# Shaping a minibinder against 5-formyltetrahydrofolate cyclo-ligase

How can a small helical protein cover a surface that is both charged and oily? This site on 5-formyltetrahydrofolate cyclo-ligase mixes arginines and lysines with aromatic rings and exposed backbone, and a binder must compensate for the water it strips from polar groups.

Target sequence: MTVSEAKQTQRKAGRAARKALGPEERKAANAALCAFLWQLAAVQNAQTILLYAAFGSEADLSALVEKAQAQGKTLAYPVCGEAYSLTAAVPGPDGWEMGQYGIRTPILSRSEILLPEALDLVLVPCTAFDADCFRVGMGKGYYDRYLPRCKNAVKIGIAFEAQRVEHAAVDEHDQRLDAYVTERGIYKWK

Starting binder: SEEGELGNLTEEERAERLQELAEEADDPLEFALLLEAGKIVKATVPALKKAGFSHDQTMSIADALWKSLKEEIQDFMYQRKKARAAQ

None of these binders was made or tested; their structures and binding outcomes are all computed predictions.

## Lysine 81 to arginine

The binder's Lys81, in helix 4, sits near the like charge of target Lys19. Can exchanging one positive residue for another matter?

It can: the candidate ranks better and becomes the running best. Arg81 hydrogen-bonds to the backbone of Lys19, probably helped by arginine's reach and broad donor group.

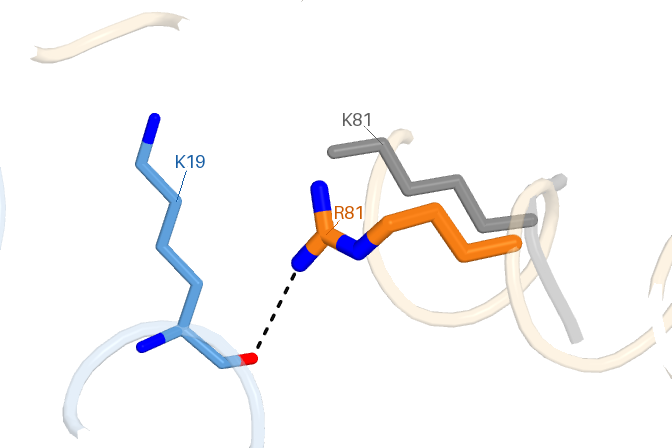
Lysine 81 to arginine beside target Lys19, with the old side chain gray, the new orange and the target blue. Each close-up shows one of several predicted models, with close polar atoms joined by dashes; a bond that most other predictions lack is treated as absent in the text.

## Arginine 14 to serine, tyrosine 78 to leucine

Binder Arg14, in helix 2, grazes target Gln100 and Tyr101; Tyr78, in helix 4, rests against target Leu21, Gly22 and Pro23. What do smaller side chains bring?

The pair ranks worse and is dropped. Ser14 hydrogen-bonds to Gln100 and Tyr101, while Leu78 meets target Ala20 instead. Lost ring packing may be responsible, though neither edit is isolated.

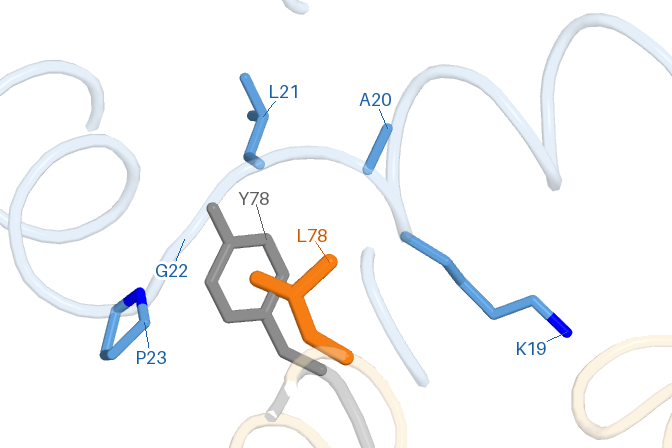
Tyrosine 78 to leucine, with target Lys19 through Pro23.

## Aspartate 63 to serine

In binder helix 4, Asp63 forms a salt bridge with target Arg104. What happens without its charge?

The ranking hardly moves, so aspartate stays. Ser63 still touches Arg104, and a new bridge from binder Lys67 to target Asp60 may compensate.

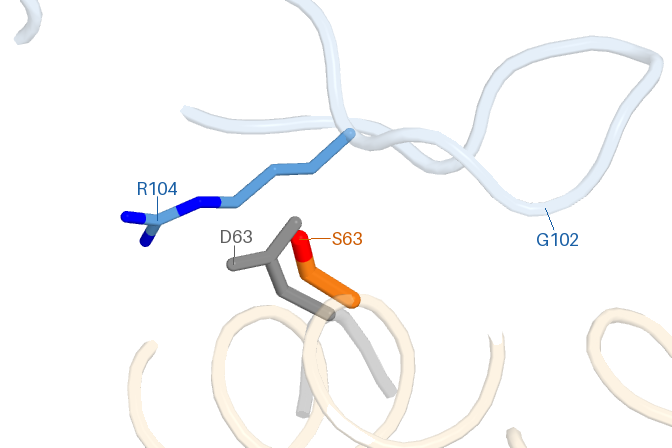
Aspartate 63 to serine, with target Gly102 and Arg104.

## Tyrosine 78 to arginine

Could arginine take over from binder Tyr78 against target Leu21 through Pro23?

This candidate ranks worse and is set aside. Arg78 finds no lasting partner and the binder shifts, suggesting that the ring helps seat helix 4.

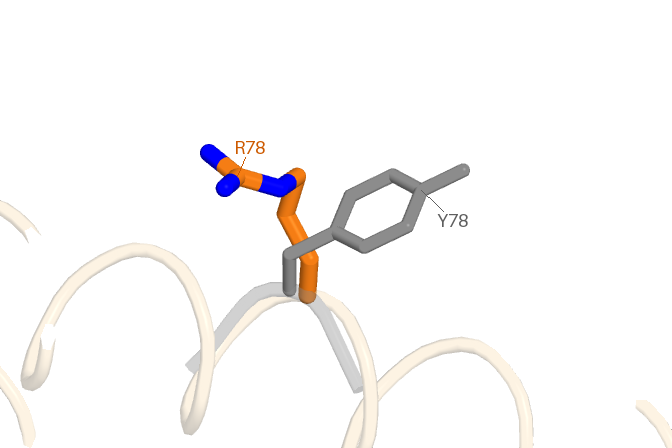
Tyrosine 78 to arginine, with the old binder overlaid on the new pose and no target residue near enough to draw.

## Leucine 9 to glycine, aspartate 26 to lysine

Both lie in binder loops, Leu9 against target Cys80 and Asp26 just reaching target Lys19. How does removing one side chain and reversing the other's charge play out?

Together they rank worse, and neither is kept. Gly9 loses contact and Lys26 only brushes target Lys12. Either lost packing or positive charge near target lysines could explain it.

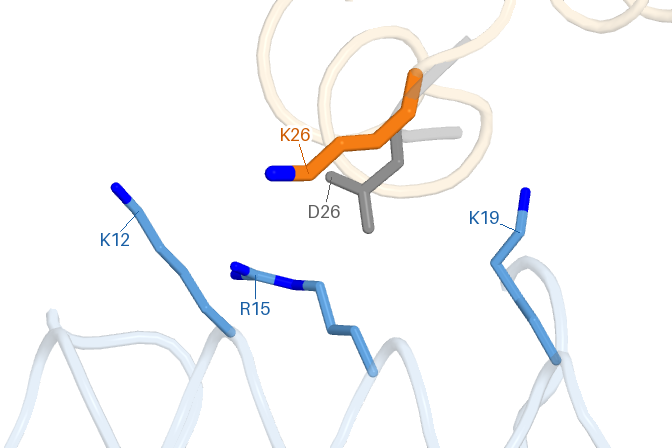
Aspartate 26 to lysine, with target Lys12, Arg15 and Lys19.

## Glutamate 23 to leucine

Binder Glu23, in helix 2, hydrogen-bonds through its backbone to target Arg15. Does an oily replacement change anything?

The candidate ranks about level, and glutamate remains. Leu23 keeps the bond, presumably because it needs only backbone.

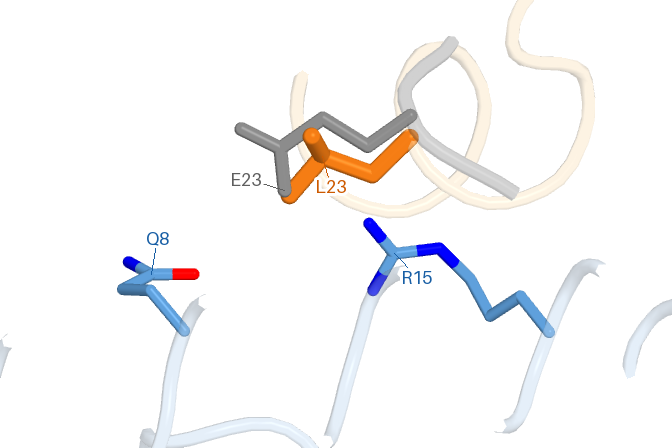
Glutamate 23 to leucine, with target Gln8 and Arg15.

## Glutamate 5 to alanine, alanine 25 to glycine

Binder Glu5, in helix 1, has no regular partner; the loop backbone of binder Ala25 bonds to target Lys19. What comes of trimming both?

A worse ranking follows, so both are discarded. The pose moves, with Ala5 skimming target Pro78 and Cys80, and Gly25 skimming target Lys12. Glycine may loosen the loop, but the effects cannot be separated.

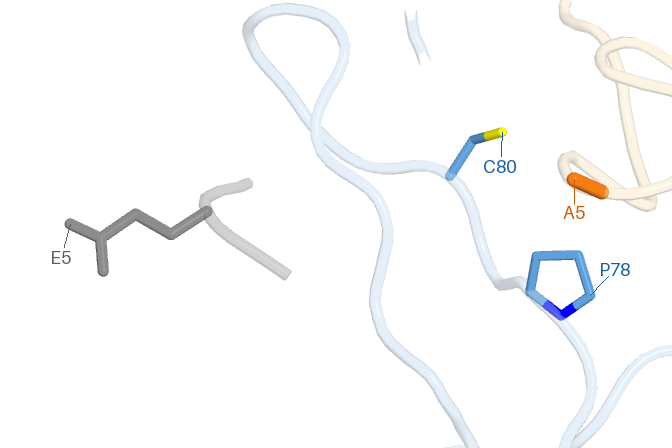
Glutamate 5 to alanine near target Pro78 and Cys80, with the old binder overlaid on the new pose.

## Leucine 21 to glutamate

The binder's Leu21, in helix 2, nestles against target Phe55 and Tyr101. Would an acid suit this spot?

It ranks worse, and leucine stays. Glu21 hydrogen-bonds to Tyr101 but leaves Phe55, and in the shifted pose binder Glu24 loses its bridge to target Arg18. The rings probably prefer a nonpolar neighbor.

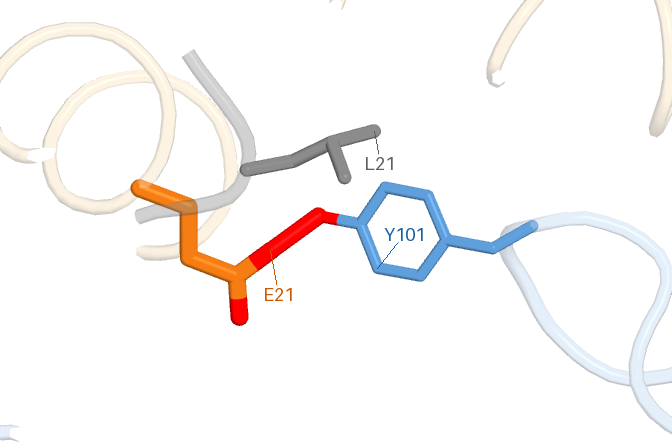
Leucine 21 to glutamate near target Tyr101, with the old binder overlaid on the new pose.

## Glycine 38 to valine, tryptophan 66 to arginine

Binder Gly38, in helix 3, scarcely reaches target Tyr101 and Gly102; Trp66, in helix 4, covers both and target Ile103. What if one gains bulk and the other charge?

The candidate ranks better, and both edits carry forward. Val38 presses against Tyr101, Arg66 retains Gly102 and Ile103, and binder Lys42 replaces Met59 against target Met98. Valine may assume part of tryptophan's role, but the credit belongs to the pair.

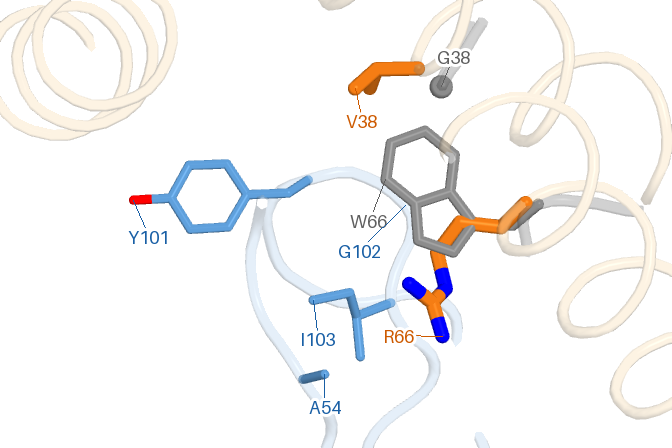
Glycine 38 to valine and tryptophan 66 to arginine, with target Ala54 and Tyr101 through Ile103.

## Arginine 17 to glutamate

Binder Arg17, in helix 2, now lies against target Gln100. How does the opposite charge fare?

Glutamate ranks better and joins the running best. Glu17 contacts target Tyr101 and hydrogen-bonds to its backbone, which likely favors an acceptor here.

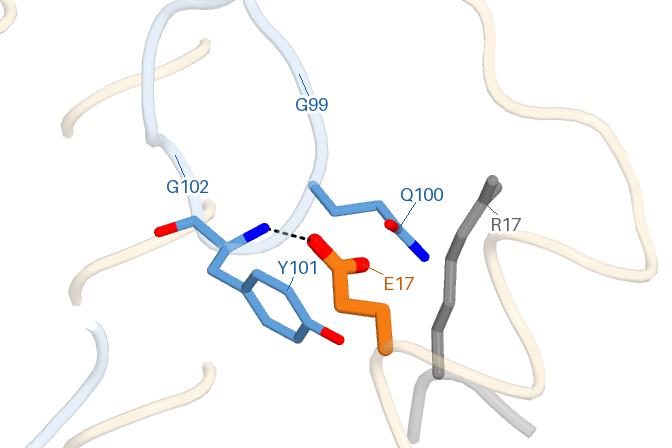
Arginine 17 to glutamate, with target Gly99 through Gly102.

## Aspartate 26 to serine

The binder's loop residue Asp26 now makes a salt bridge to target Lys19. Is serine enough?

The rank is about unchanged, and the edit is left behind. Ser26 only grazes Lys19; perhaps binder Glu30, which also pairs with that lysine, suffices.

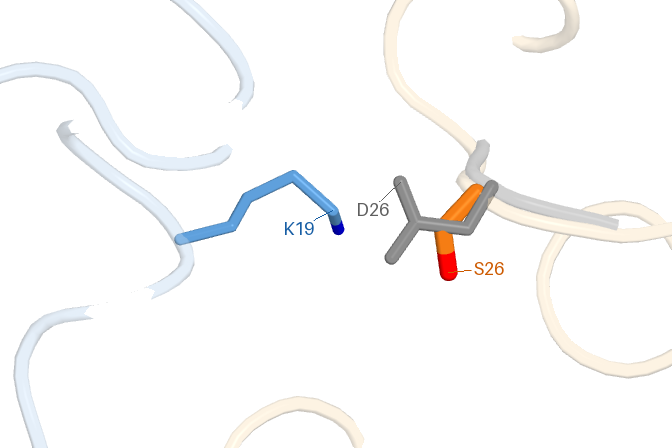
Aspartate 26 to serine beside target Lys19.

## Glutamate 30 to glycine

What about replacing binder Glu30, which bridges from helix 3 to target Lys19, with glycine?

This ranks far worse and is rejected. Gly30 holds no contact and the binder moves. The cost plausibly combines lost charge pairing with a less stable helix.

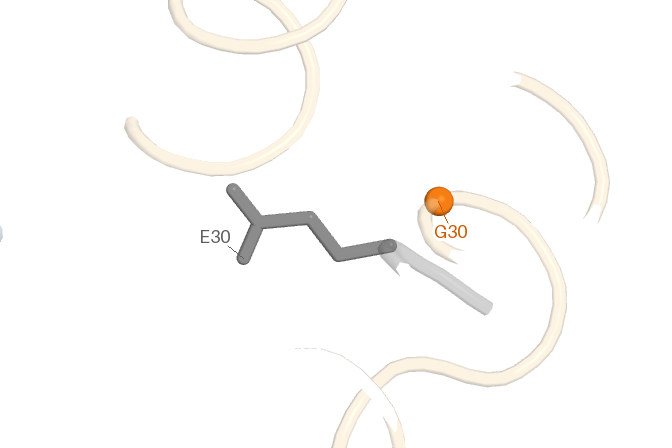
Glutamate 30 to glycine, with the old binder overlaid on the new pose and no target residue in drawing range.

## Serine 1 to aspartate

Ser1, at the binder's tip, has no consistent target contact. Does an acid register there?

The two rank about alike, so serine remains. Asp1 also finds no partner, which probably explains the indifference.

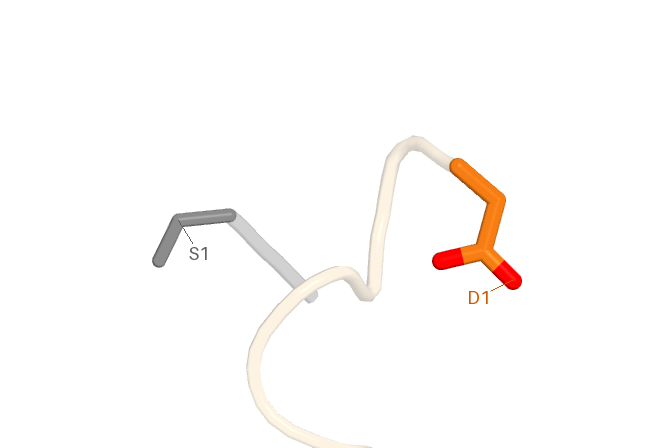
Serine 1 to aspartate, with the old binder overlaid on the new pose and no target residue close enough to show.

## Glutamate 13 to proline, glutamate 20 to aspartate

In binder helix 2, Glu13 contacts target Gln100, while Glu20 bridges to target Arg15 and lies against Phe55, Tyr101 and Met138. What follows from a proline and a shorter acid?

The ranking holds roughly steady, and neither is adopted. Pro13 loses contact, but Asp20 preserves the packing, hydrogen-bonds to Tyr101 and bridges to target Lys140. Gains and losses may cancel.

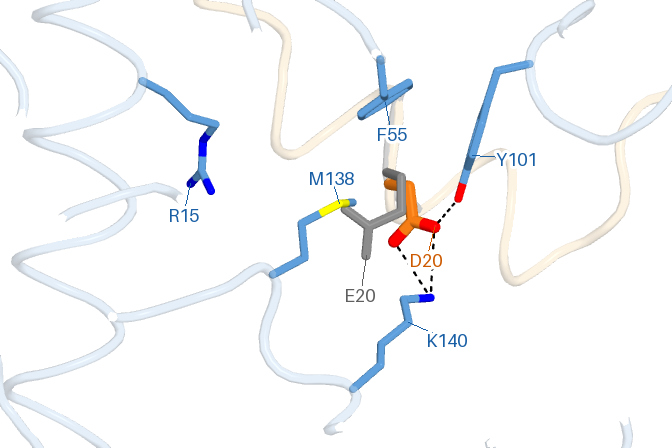
Glutamate 20 to aspartate, with target Arg15, Phe55, Tyr101, Met138 and Lys140.

## Leucine 21 to glutamate, revisited

Binder Leu21 still touches target Phe55 and Tyr101. With positions 17, 38 and 66 changed, how does glutamate do?

Here it ranks far worse, and leucine again stays. In a shifted pose, Glu21 bridges to target Arg18 and bonds to Lys19 and Ser57, abandoning both rings. Polar contacts apparently cannot replace that packing.

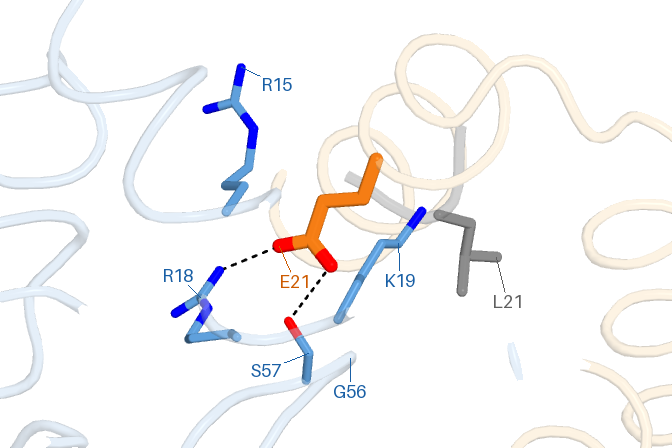
Leucine 21 to glutamate near target Arg15, Arg18, Lys19 and Ser57, with the old binder overlaid on the new pose.

## Aspartate 56 to glutamate, tyrosine 78 to tryptophan

In binder helix 4, Asp56 bonds to the backbone of target Asp94 despite their like charges, and Tyr78 covers target Leu21 through Pro23. What if both grow?

The candidate roughly ties with the running best, which stands. Glu56 loses the bond, while Trp78 covers target Ala20, Gly22 and Pro23 and bonds to Ala20's backbone. Another ring seems acceptable, though opposing effects could be hidden.

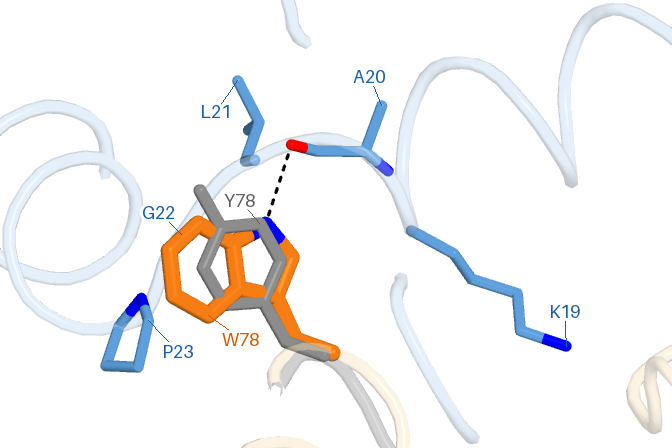
Tyrosine 78 to tryptophan, with target Lys19 through Pro23.

## Glutamate 17 to arginine, aspartate 63 to arginine

Binder Glu17 bonds to target Tyr101's backbone, and binder Asp63 pairs with target Arg104. What if both turn positive?

The result ranks far worse, and the acids stay. Arg17 bonds to Tyr101 through its own backbone; Arg63 bonds to target Ser62 but crowds Arg104. Repulsion there probably compounds the reversal of an earlier gain.

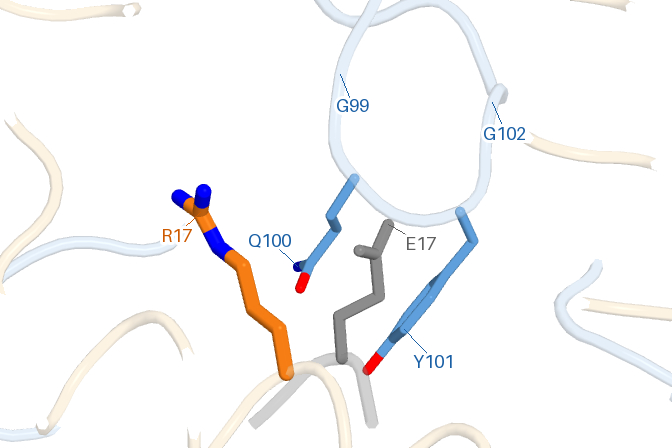
Glutamate 17 to arginine, with target Gly99 through Gly102.

## Leucine 6 to isoleucine

Binder Leu6, in helix 1, lightly brushes target Met98. Does moving its branch matter?

The rank barely changes, and leucine is retained. Ile6 touches Met98 just as faintly, likely too little for shape to count.

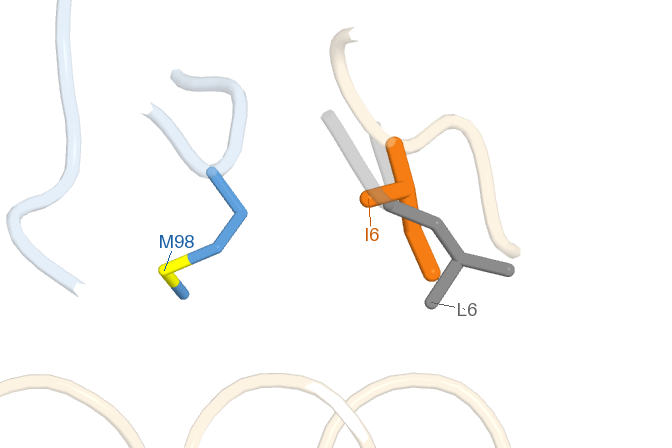
Leucine 6 to isoleucine beside target Met98.

## The edits carried forward

The overall best combines lysine 81 to arginine, glycine 38 to valine, tryptophan 66 to arginine and arginine 17 to glutamate. It ranks far better than the start, and its interface is predicted with confidence.

Final binder: SEEGELGNLTEEERAEELQELAEEADDPLEFALLLEAVKIVKATVPALKKAGFSHDQTMSIADALRKSLKEEIQDFMYQRRKARAAQ

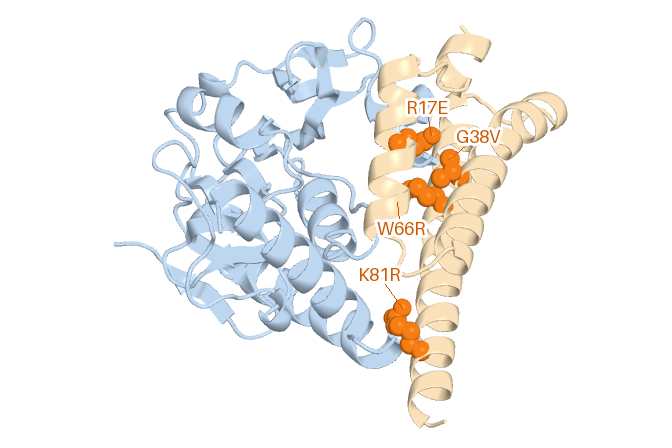
The final complex, target pale blue and binder pale orange, with side chains that differ from the start as orange spheres.

So what does this target want? The predictions favor nonpolar packing from binder Leu21 onto target Phe55 and Tyr101, and an aromatic ring at binder position 78 over target Gly22 and Pro23. Binder Val38 and Arg66 are favored together along target Tyr101 through Ile103.

They also favor side chains that bond to target backbone: binder Glu17 at Tyr101 and binder Arg81 at Lys19. Acids suit the target's basic helix, particularly binder Glu30 facing Lys19; binder Glu24 pairs with target Arg18, though no edit tests it. Binder positions 1, 6, 23, 26 and 63 tolerate the single edits tried.

The predictions argue against charge at binder position 21, glycine at 30 and removing the ring at 78. From paired edits only, they also caution against positive residues at 26 and 63, beside the target's own positive charges.